Scientist: A lone tryptophan sits among the histidines, arginines and phenylalanines of this site on a 2'-5' RNA ligase from Ekhidna. The design is a 76-residue minibinder with three helices.

The target sequence is MMSEALYFIAVLPPPKIQNEITGLKHEISEKYESKHALKSPPHITLHMPFKWKEKRYDELADLMRNLNSDLEPFEVQLKGFDFFEPRVVFVDVVENQMLEEVQKNVVNACRKQLKLDNANYKNRPFHPHVTIGFRDLKKRMFYEAKKEFEKREVSFEFPVNEIALLKHDGKKWNIHKF

The starting binder is DAKREMFFALAVLEYQVEFFLAEIHFKNKDKKYLKRAEEFQEELEKIVKMKDFKKALEEIEELMEEVGELMEIIEQ

Backbone model:
Amino acid sequence: MMSEALYFIAVLPPPKIQNEITGLKHEISEKYESKHALKSPPHITLHMPFKWKEKRYDELADLMRNLNSDLEPFEVQLKGFDFFEPRVVFVDVVENQMLEEVQKNVVNACRKQLKLDNANYKNRPFHPHVTIGFRDLKKRMFYEAKKEFEKREVSFEFPVNEIALLKHDGKKWNIHKF
Amino acid sequence: DAKREMFFALAVLEYQVEFFLAEIHFKNKDKKYLKRAEEFQEELEKIVKMKDFKKALEEIEELMEEVGELMEIIEQ
């Protein structure tokens, strides 16, 4: 029986900031009827979701350990809200060259070592963001949320000491230890 | 099982649509792409209501192919 699991690779804020951003997701759920963003912890995606065979899990785990072993800690700033019309509300990531380099390293390692050639190859640009509302955010509710959130201020700063692996359990994304 | 595969494919499609919207935003692409993004929402709402998970998976995969093609076009 061949079994595959679904993963993605990300940077996560520390727990206190995760709780604050999850609070923002709850505000959007309660006021704007969009709860799908609650299916994942707050994160900045480095590599889009991909399938991987569970019997080859050790290759993925070794890649993740090597990426983390090579990681030099750096600071990330989140500041303000922004929007991808007509559906995505997010906390913006301040421009960060170290984050861009880490993202390139992750994508390249996945391509070379795991042969993952899916949608993030061919020098596609990196648009870091922390989503708090999407998919089930209807257009009317999106524009109401935009009116509120575009006036709001938010600011976080945190060290990035690790690159996280997330695994889908069929209902939501969970942080997966490797 | 067909239900598990459908949810996995849906998770991948969600990311692709989010990235597509980001590309439209950052590259100031034509408003016709925003209209197609709205149509993706309508199609997804129909798919999540489907009881036939194998058929739902097929429709998700067709949307993933279209989003991929559109992203290659706007990347040019």
């Amino acid at each position: 029986m061949m079994s595959e699991a679904l993963y993605f690779i990300a940077v996560l804020p520390p727990p206190k900031i995760q709780n604050e951003i999850t609070g923002l997701k709850h505000e959007i759920s309660e006021k704007y009827e969009s709860k799908h963003a609650l299916k994942s912890p707050p994160h900045i995606t480095l590599h889009m979701p991909f399938k991987w065979k569970e019997k080859r899990y050790d290759e993925l785990a070794d890649l993740m350990r090597n990426l983390n072993s090579d990681l030099e800690p750096f600071e990330v700033q989140l500041k303000g809200f922004d929007f991808f019309e007509p559906r995505v509300v997010f906390v913006d990531v301040v421009e960060n060259q170290m984050l861009e380099e880490v993202q390139k390293n992750v994508v390249n390692a996945c391509r070379k070592q795991l042969k993952l050639d899916n949608a993030n190859y061919k020098n596609r640009p990196f648009h870091p963001h922390v989503t708090i509302g999407f998919r089930d955010l209807k257009k009317r509710m999106f524009y109401e949320a935009k009116k509120e959130f575009e006036k709001r201020e938010v600011s976080f700063e945190f060290p990035v000491n690790e690159i996280a692996l997330l695994k889908h359990d069929g209902k939501k994304w969970n942080i997966h230890k490797f | 099982d067909a239900k598990r595969e459908m949810f996995f494919a849906l998770a991948v499609l969600e990311y692709q649509v989010e990235f597509f919207l980001a590309e439209i935003h950052f590259k100031n692409k034509d408003k016709k792409y925003l209209k197609r993004a709205e149509e993706f929402q309508e199609e997804l709402e129909k798919i999540v209501k489907m009881k036939d998970f194998k058929k739902a998976l097929e429709e998700i995969e067709e949307l993933m192919e279209e989003v991929g093609e559109l992203m290659e076009i706007i990347e040019q």

Colleague: Every structure and binding effect here is computed, and none is measured. Each candidate is compared with the parent sequence, meaning the best design so far.

Scientist: What comes of R to A at position 4, in the binder's first helix?

Colleague: It is predicted to be neutral. Arginine hydrogen-bonds to the backbone of target E4, whereas alanine rests against target M2. That bond appears dispensable, but with no gain, R4 stays.

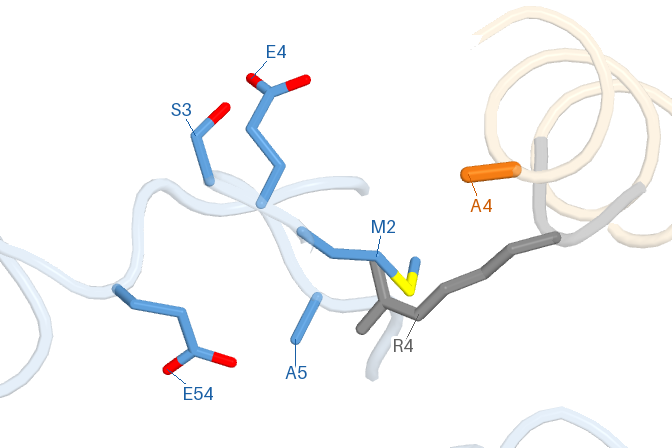
R to A at position 4 near target M2 and E4, with the old side chain gray, the new one orange and target residues blue. These views use one predicted model apiece and draw its polar contacts as dashes; only those that persist from model to model count as bonds in the text.

Scientist: And E to L at position 18, further along that helix?

Colleague: That is predicted to be deleterious. Glutamate lies against target V88 and H129 and hydrogen-bonds to H129 and T131. Leucine touches H129 and F134 but has no polar group for those bonds, which probably explains the loss. E18 is kept.

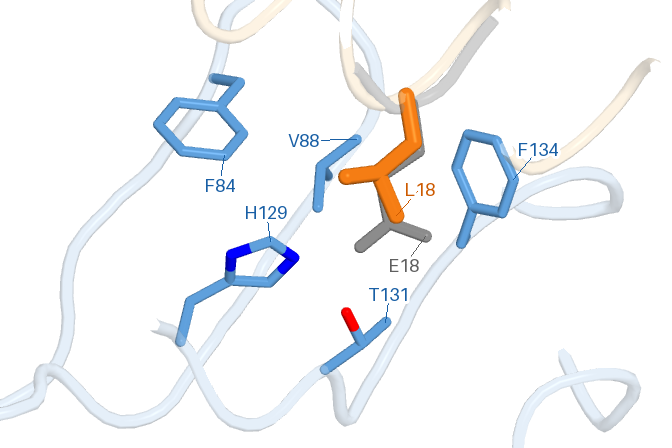
E to L at position 18, with target V88, H129, T131 and F134.

Scientist: What about Q to K at position 41, in the second helix?

Colleague: The substitution is predicted to be strongly deleterious and is dropped. Glutamine hydrogen-bonds to target R87 and the backbone of R135. With lysine, no reliable bound arrangement emerges, so repulsion from those arginines is only an inference.

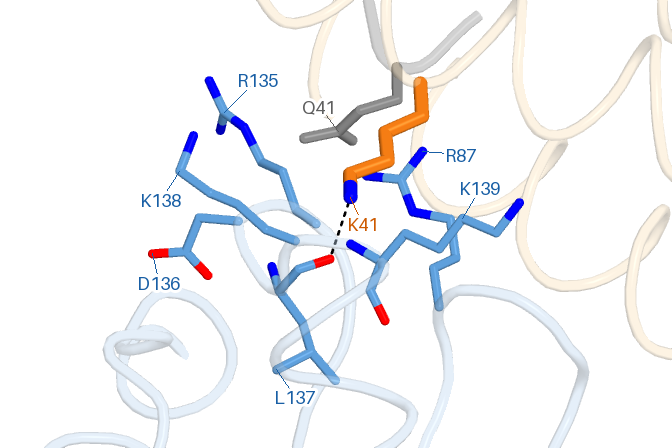
Q to K at position 41, with target R87 and R135.

Scientist: How does E to Y at position 18 fare?

Colleague: It is predicted to be strongly deleterious, so glutamate remains. The binder cannot be placed with confidence, leaving no new contacts to inspect. A bulky ring may not fit where glutamate reaches target H129 and T131.

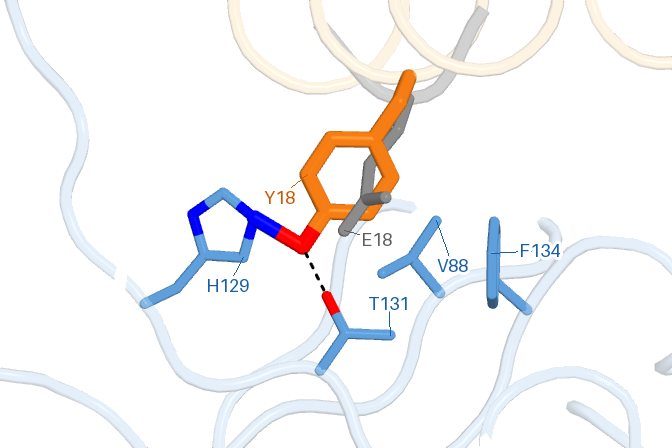
E to Y at position 18, with target V88, H129 and T131.

Scientist: What does K to L at position 27 do?

Colleague: The predicted effect is neutral, and K27 stays. Neither side chain holds a lasting contact with the target from this first-helix position, which fits the result.

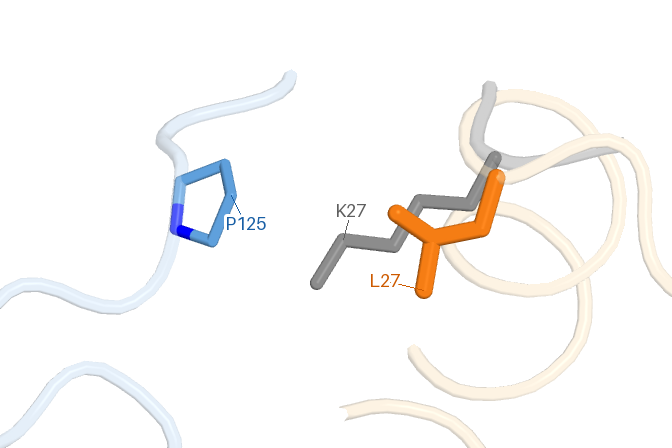
K to L at position 27, with target P125.

Scientist: And Q to Y at position 41?

Colleague: This is predicted to be beneficial, and Y41 enters the parent sequence. Tyrosine gives up glutamine's hydrogen bonds and lies against target R87 and R135. Aromatic rings pair well with arginine's flat, charged group, a plausible source of the gain. Nearby, binder E38 switches its salt bridge from target K139 to R87.

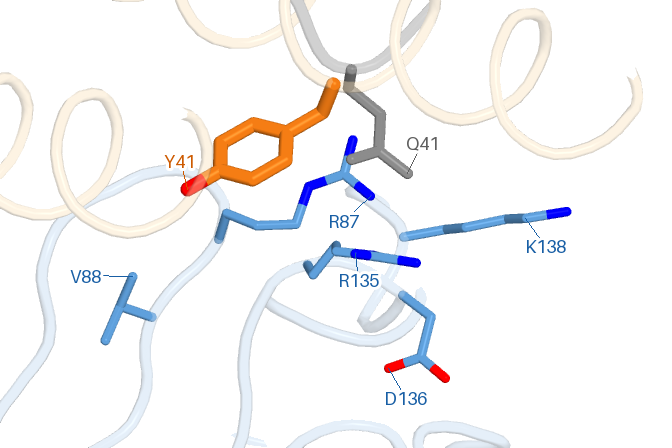
Q to Y at position 41, with target R87 and R135.

Scientist: What happens with H to N at position 25, in the first helix?

Colleague: It is predicted to be neutral. Both residues touch target F84, while the hydrogen bond moves from the backbone of target F83 to that of E85. The exchange seems even, despite a new salt bridge between binder K29 and target E85. H25 is retained.

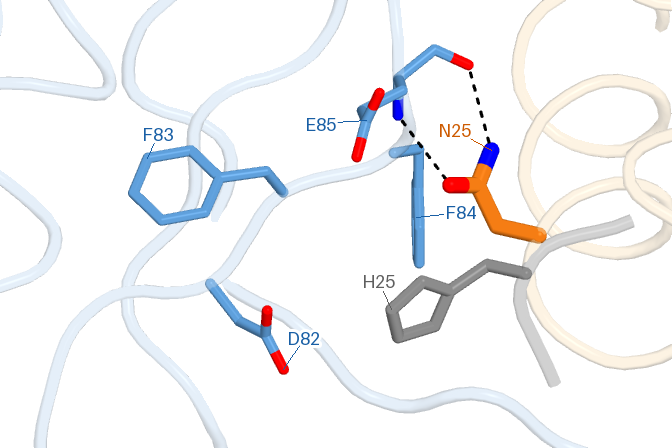
H to N at position 25, with target F83, F84 and E85.

Scientist: How about F to Y at position 19, in the same helix?

Colleague: That candidate is predicted to be beneficial and becomes the parent sequence. The ring still sits against target R124 and H127, and the added hydroxyl can reach the backbone of P125. Gaining that hydrogen bond without sacrificing the packing probably helps.

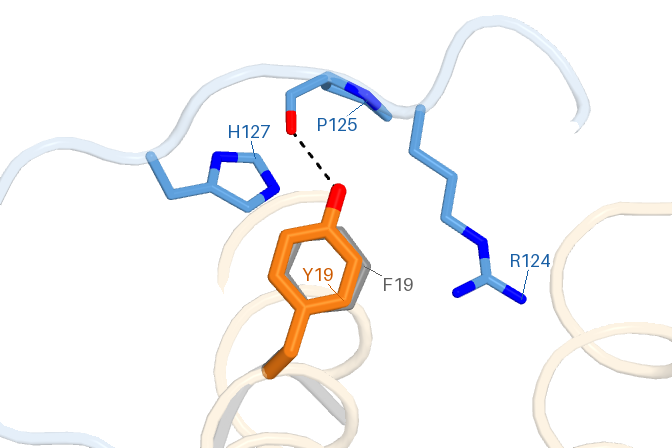
F to Y at position 19, with target R124, P125 and H127.

Scientist: What follows from Y to K at position 41?

Colleague: A strongly deleterious effect is predicted, so Y41 stays. Lysine touches target R87 and R135 as tyrosine does, but brings a positive charge close to R87. Lysine fares badly whether it replaces glutamine or tyrosine, which supports repulsion as the cause.

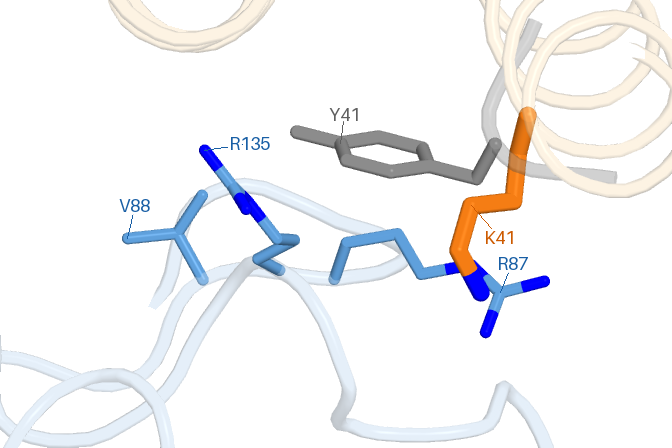
Y to K at position 41, with target R87, V88 and R135.

Scientist: And F to V at position 8 of the binder's first helix?

Colleague: It is predicted to be strongly deleterious. Phenylalanine spans target A5, L6 and H168, all on strands, while valine reaches L6 and K51. Binder E5 also loses its salt bridge to target K51. Valine is probably too small to cover this patch, and the ring is kept.

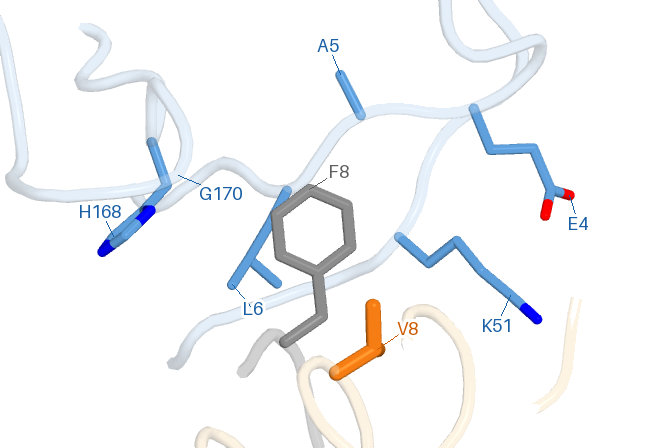
F to V at binder position 8, with target A5, L6, K51 and H168.

Scientist: What about E to W at position 75, in the third helix?

Colleague: That substitution is predicted to be neutral. Glutamate forms a salt bridge with target R124, whereas tryptophan leans on R124 and P125. The broader packing may offset the lost charge pair. E75 remains.

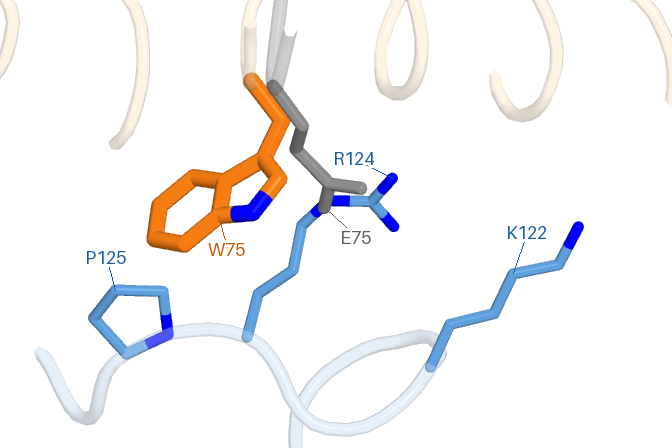
E to W at position 75, with target R124 and P125.

Scientist: How does Y to M at position 19 turn out?

Colleague: Methionine is predicted to be deleterious and is not adopted. It only grazes target H129, giving up tyrosine's contacts with R124 and H127 and its bond to the P125 backbone. Both aromatic residues lie against this loop, suggesting that a flat ring suits it better than a flexible chain.

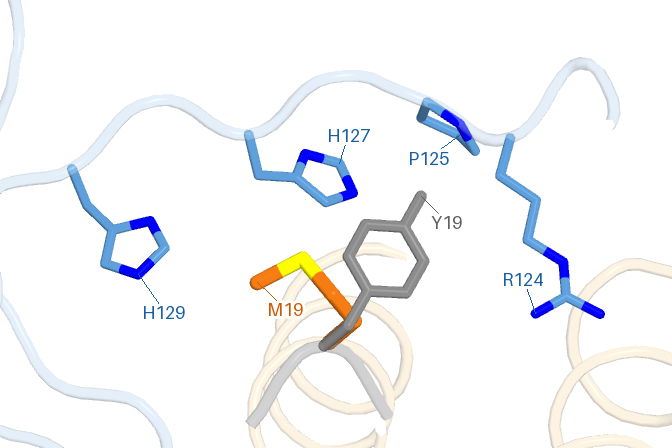
Y to M at position 19, with target R124, P125, H127 and H129.

Scientist: And M to Y at position 71, in the third helix?

Colleague: The prediction is deleterious, so M71 stays. Both side chains touch target R124, and binder H25 even gains hydrogen bonds to target D82 and the F83 backbone. The contacts do not explain this result.

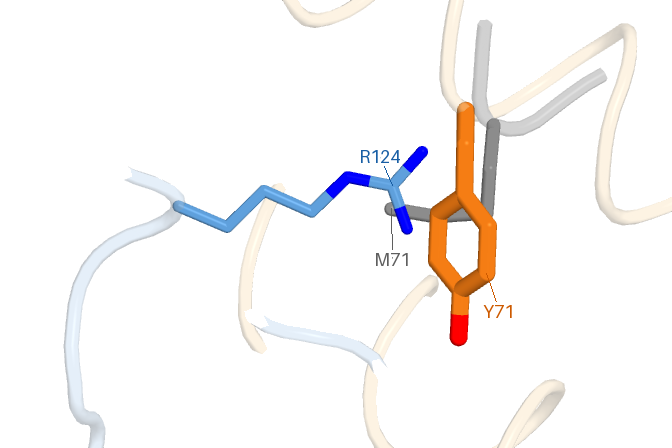
M to Y at position 71, with target R124.

Scientist: What does E to V at position 14 do, back in the first helix?

Colleague: It is predicted to be neutral. Valine loses glutamate's hydrogen bond to target H36 and salt bridge to R135, but still touches F134 and R135. Those polar links may add little overall, or new contacts, such as binder F7 against target H168, may compensate. The parent sequence keeps E14.

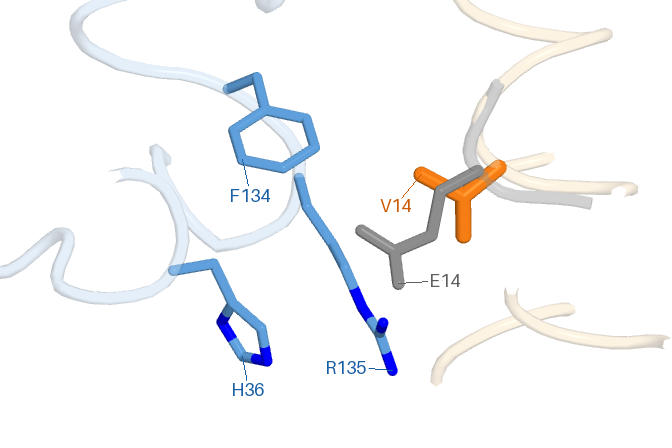
E to V at position 14, with target H36, F134 and R135.

Scientist: And Y to F at position 15, next to it?

Colleague: This is predicted to be beneficial and is carried forward. Tyrosine contacts target T45, M48 and P49. Phenylalanine keeps these and adds the target's own F8 and the site's tryptophan, W173. Without the hydroxyl, the ring probably settles more snugly into this largely nonpolar pocket.

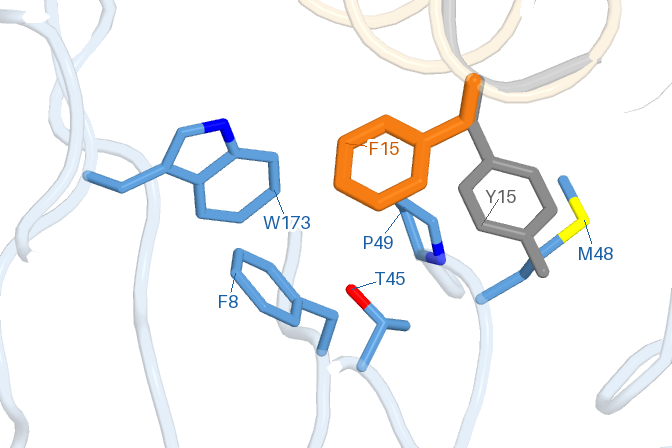
Y to F at position 15, with target F8, T45, M48, P49 and W173.

Scientist: Which design is best overall?

Colleague: The one combining Q to Y at position 41, F to Y at position 19 and Y to F at position 15. It is predicted to be far better than the start, and its interface is modelled with confidence.

Its sequence is DAKREMFFALAVLEFQVEYFLAEIHFKNKDKKYLKRAEEFYEELEKIVKMKDFKKALEEIEELMEEVGELMEIIEQ

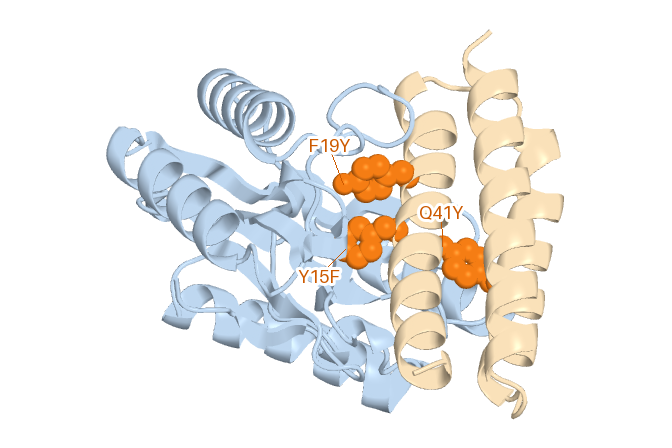
The whole final complex, with the target pale blue, the binder pale orange and the side chains that differ from the start as orange spheres.

Scientist: So what does this target want from a binder?

Colleague: The predictions favor a first helix carrying aromatic rings matched to their surroundings. At binder position 8, they favor phenylalanine over the smaller valine, covering target A5, L6 and H168. At 15, they favor a ring without a hydroxyl, facing target M48 and W173. At 19, tyrosine does better than phenylalanine or methionine, though the reason is uncertain: in the final model it rests against target Y121, and its bond to P125 is absent.

They also favor glutamate at binder position 18, bonding to target H129 and T131, and tyrosine at 41 on the second helix, against target R87 and R135. Binder positions 4, 14, 25, 27 and 75 each tolerate the one substitution tried. The predictions argue against lysine at 41, leucine or tyrosine at 18, giving up the ring at 8 or 19, and tyrosine at 71.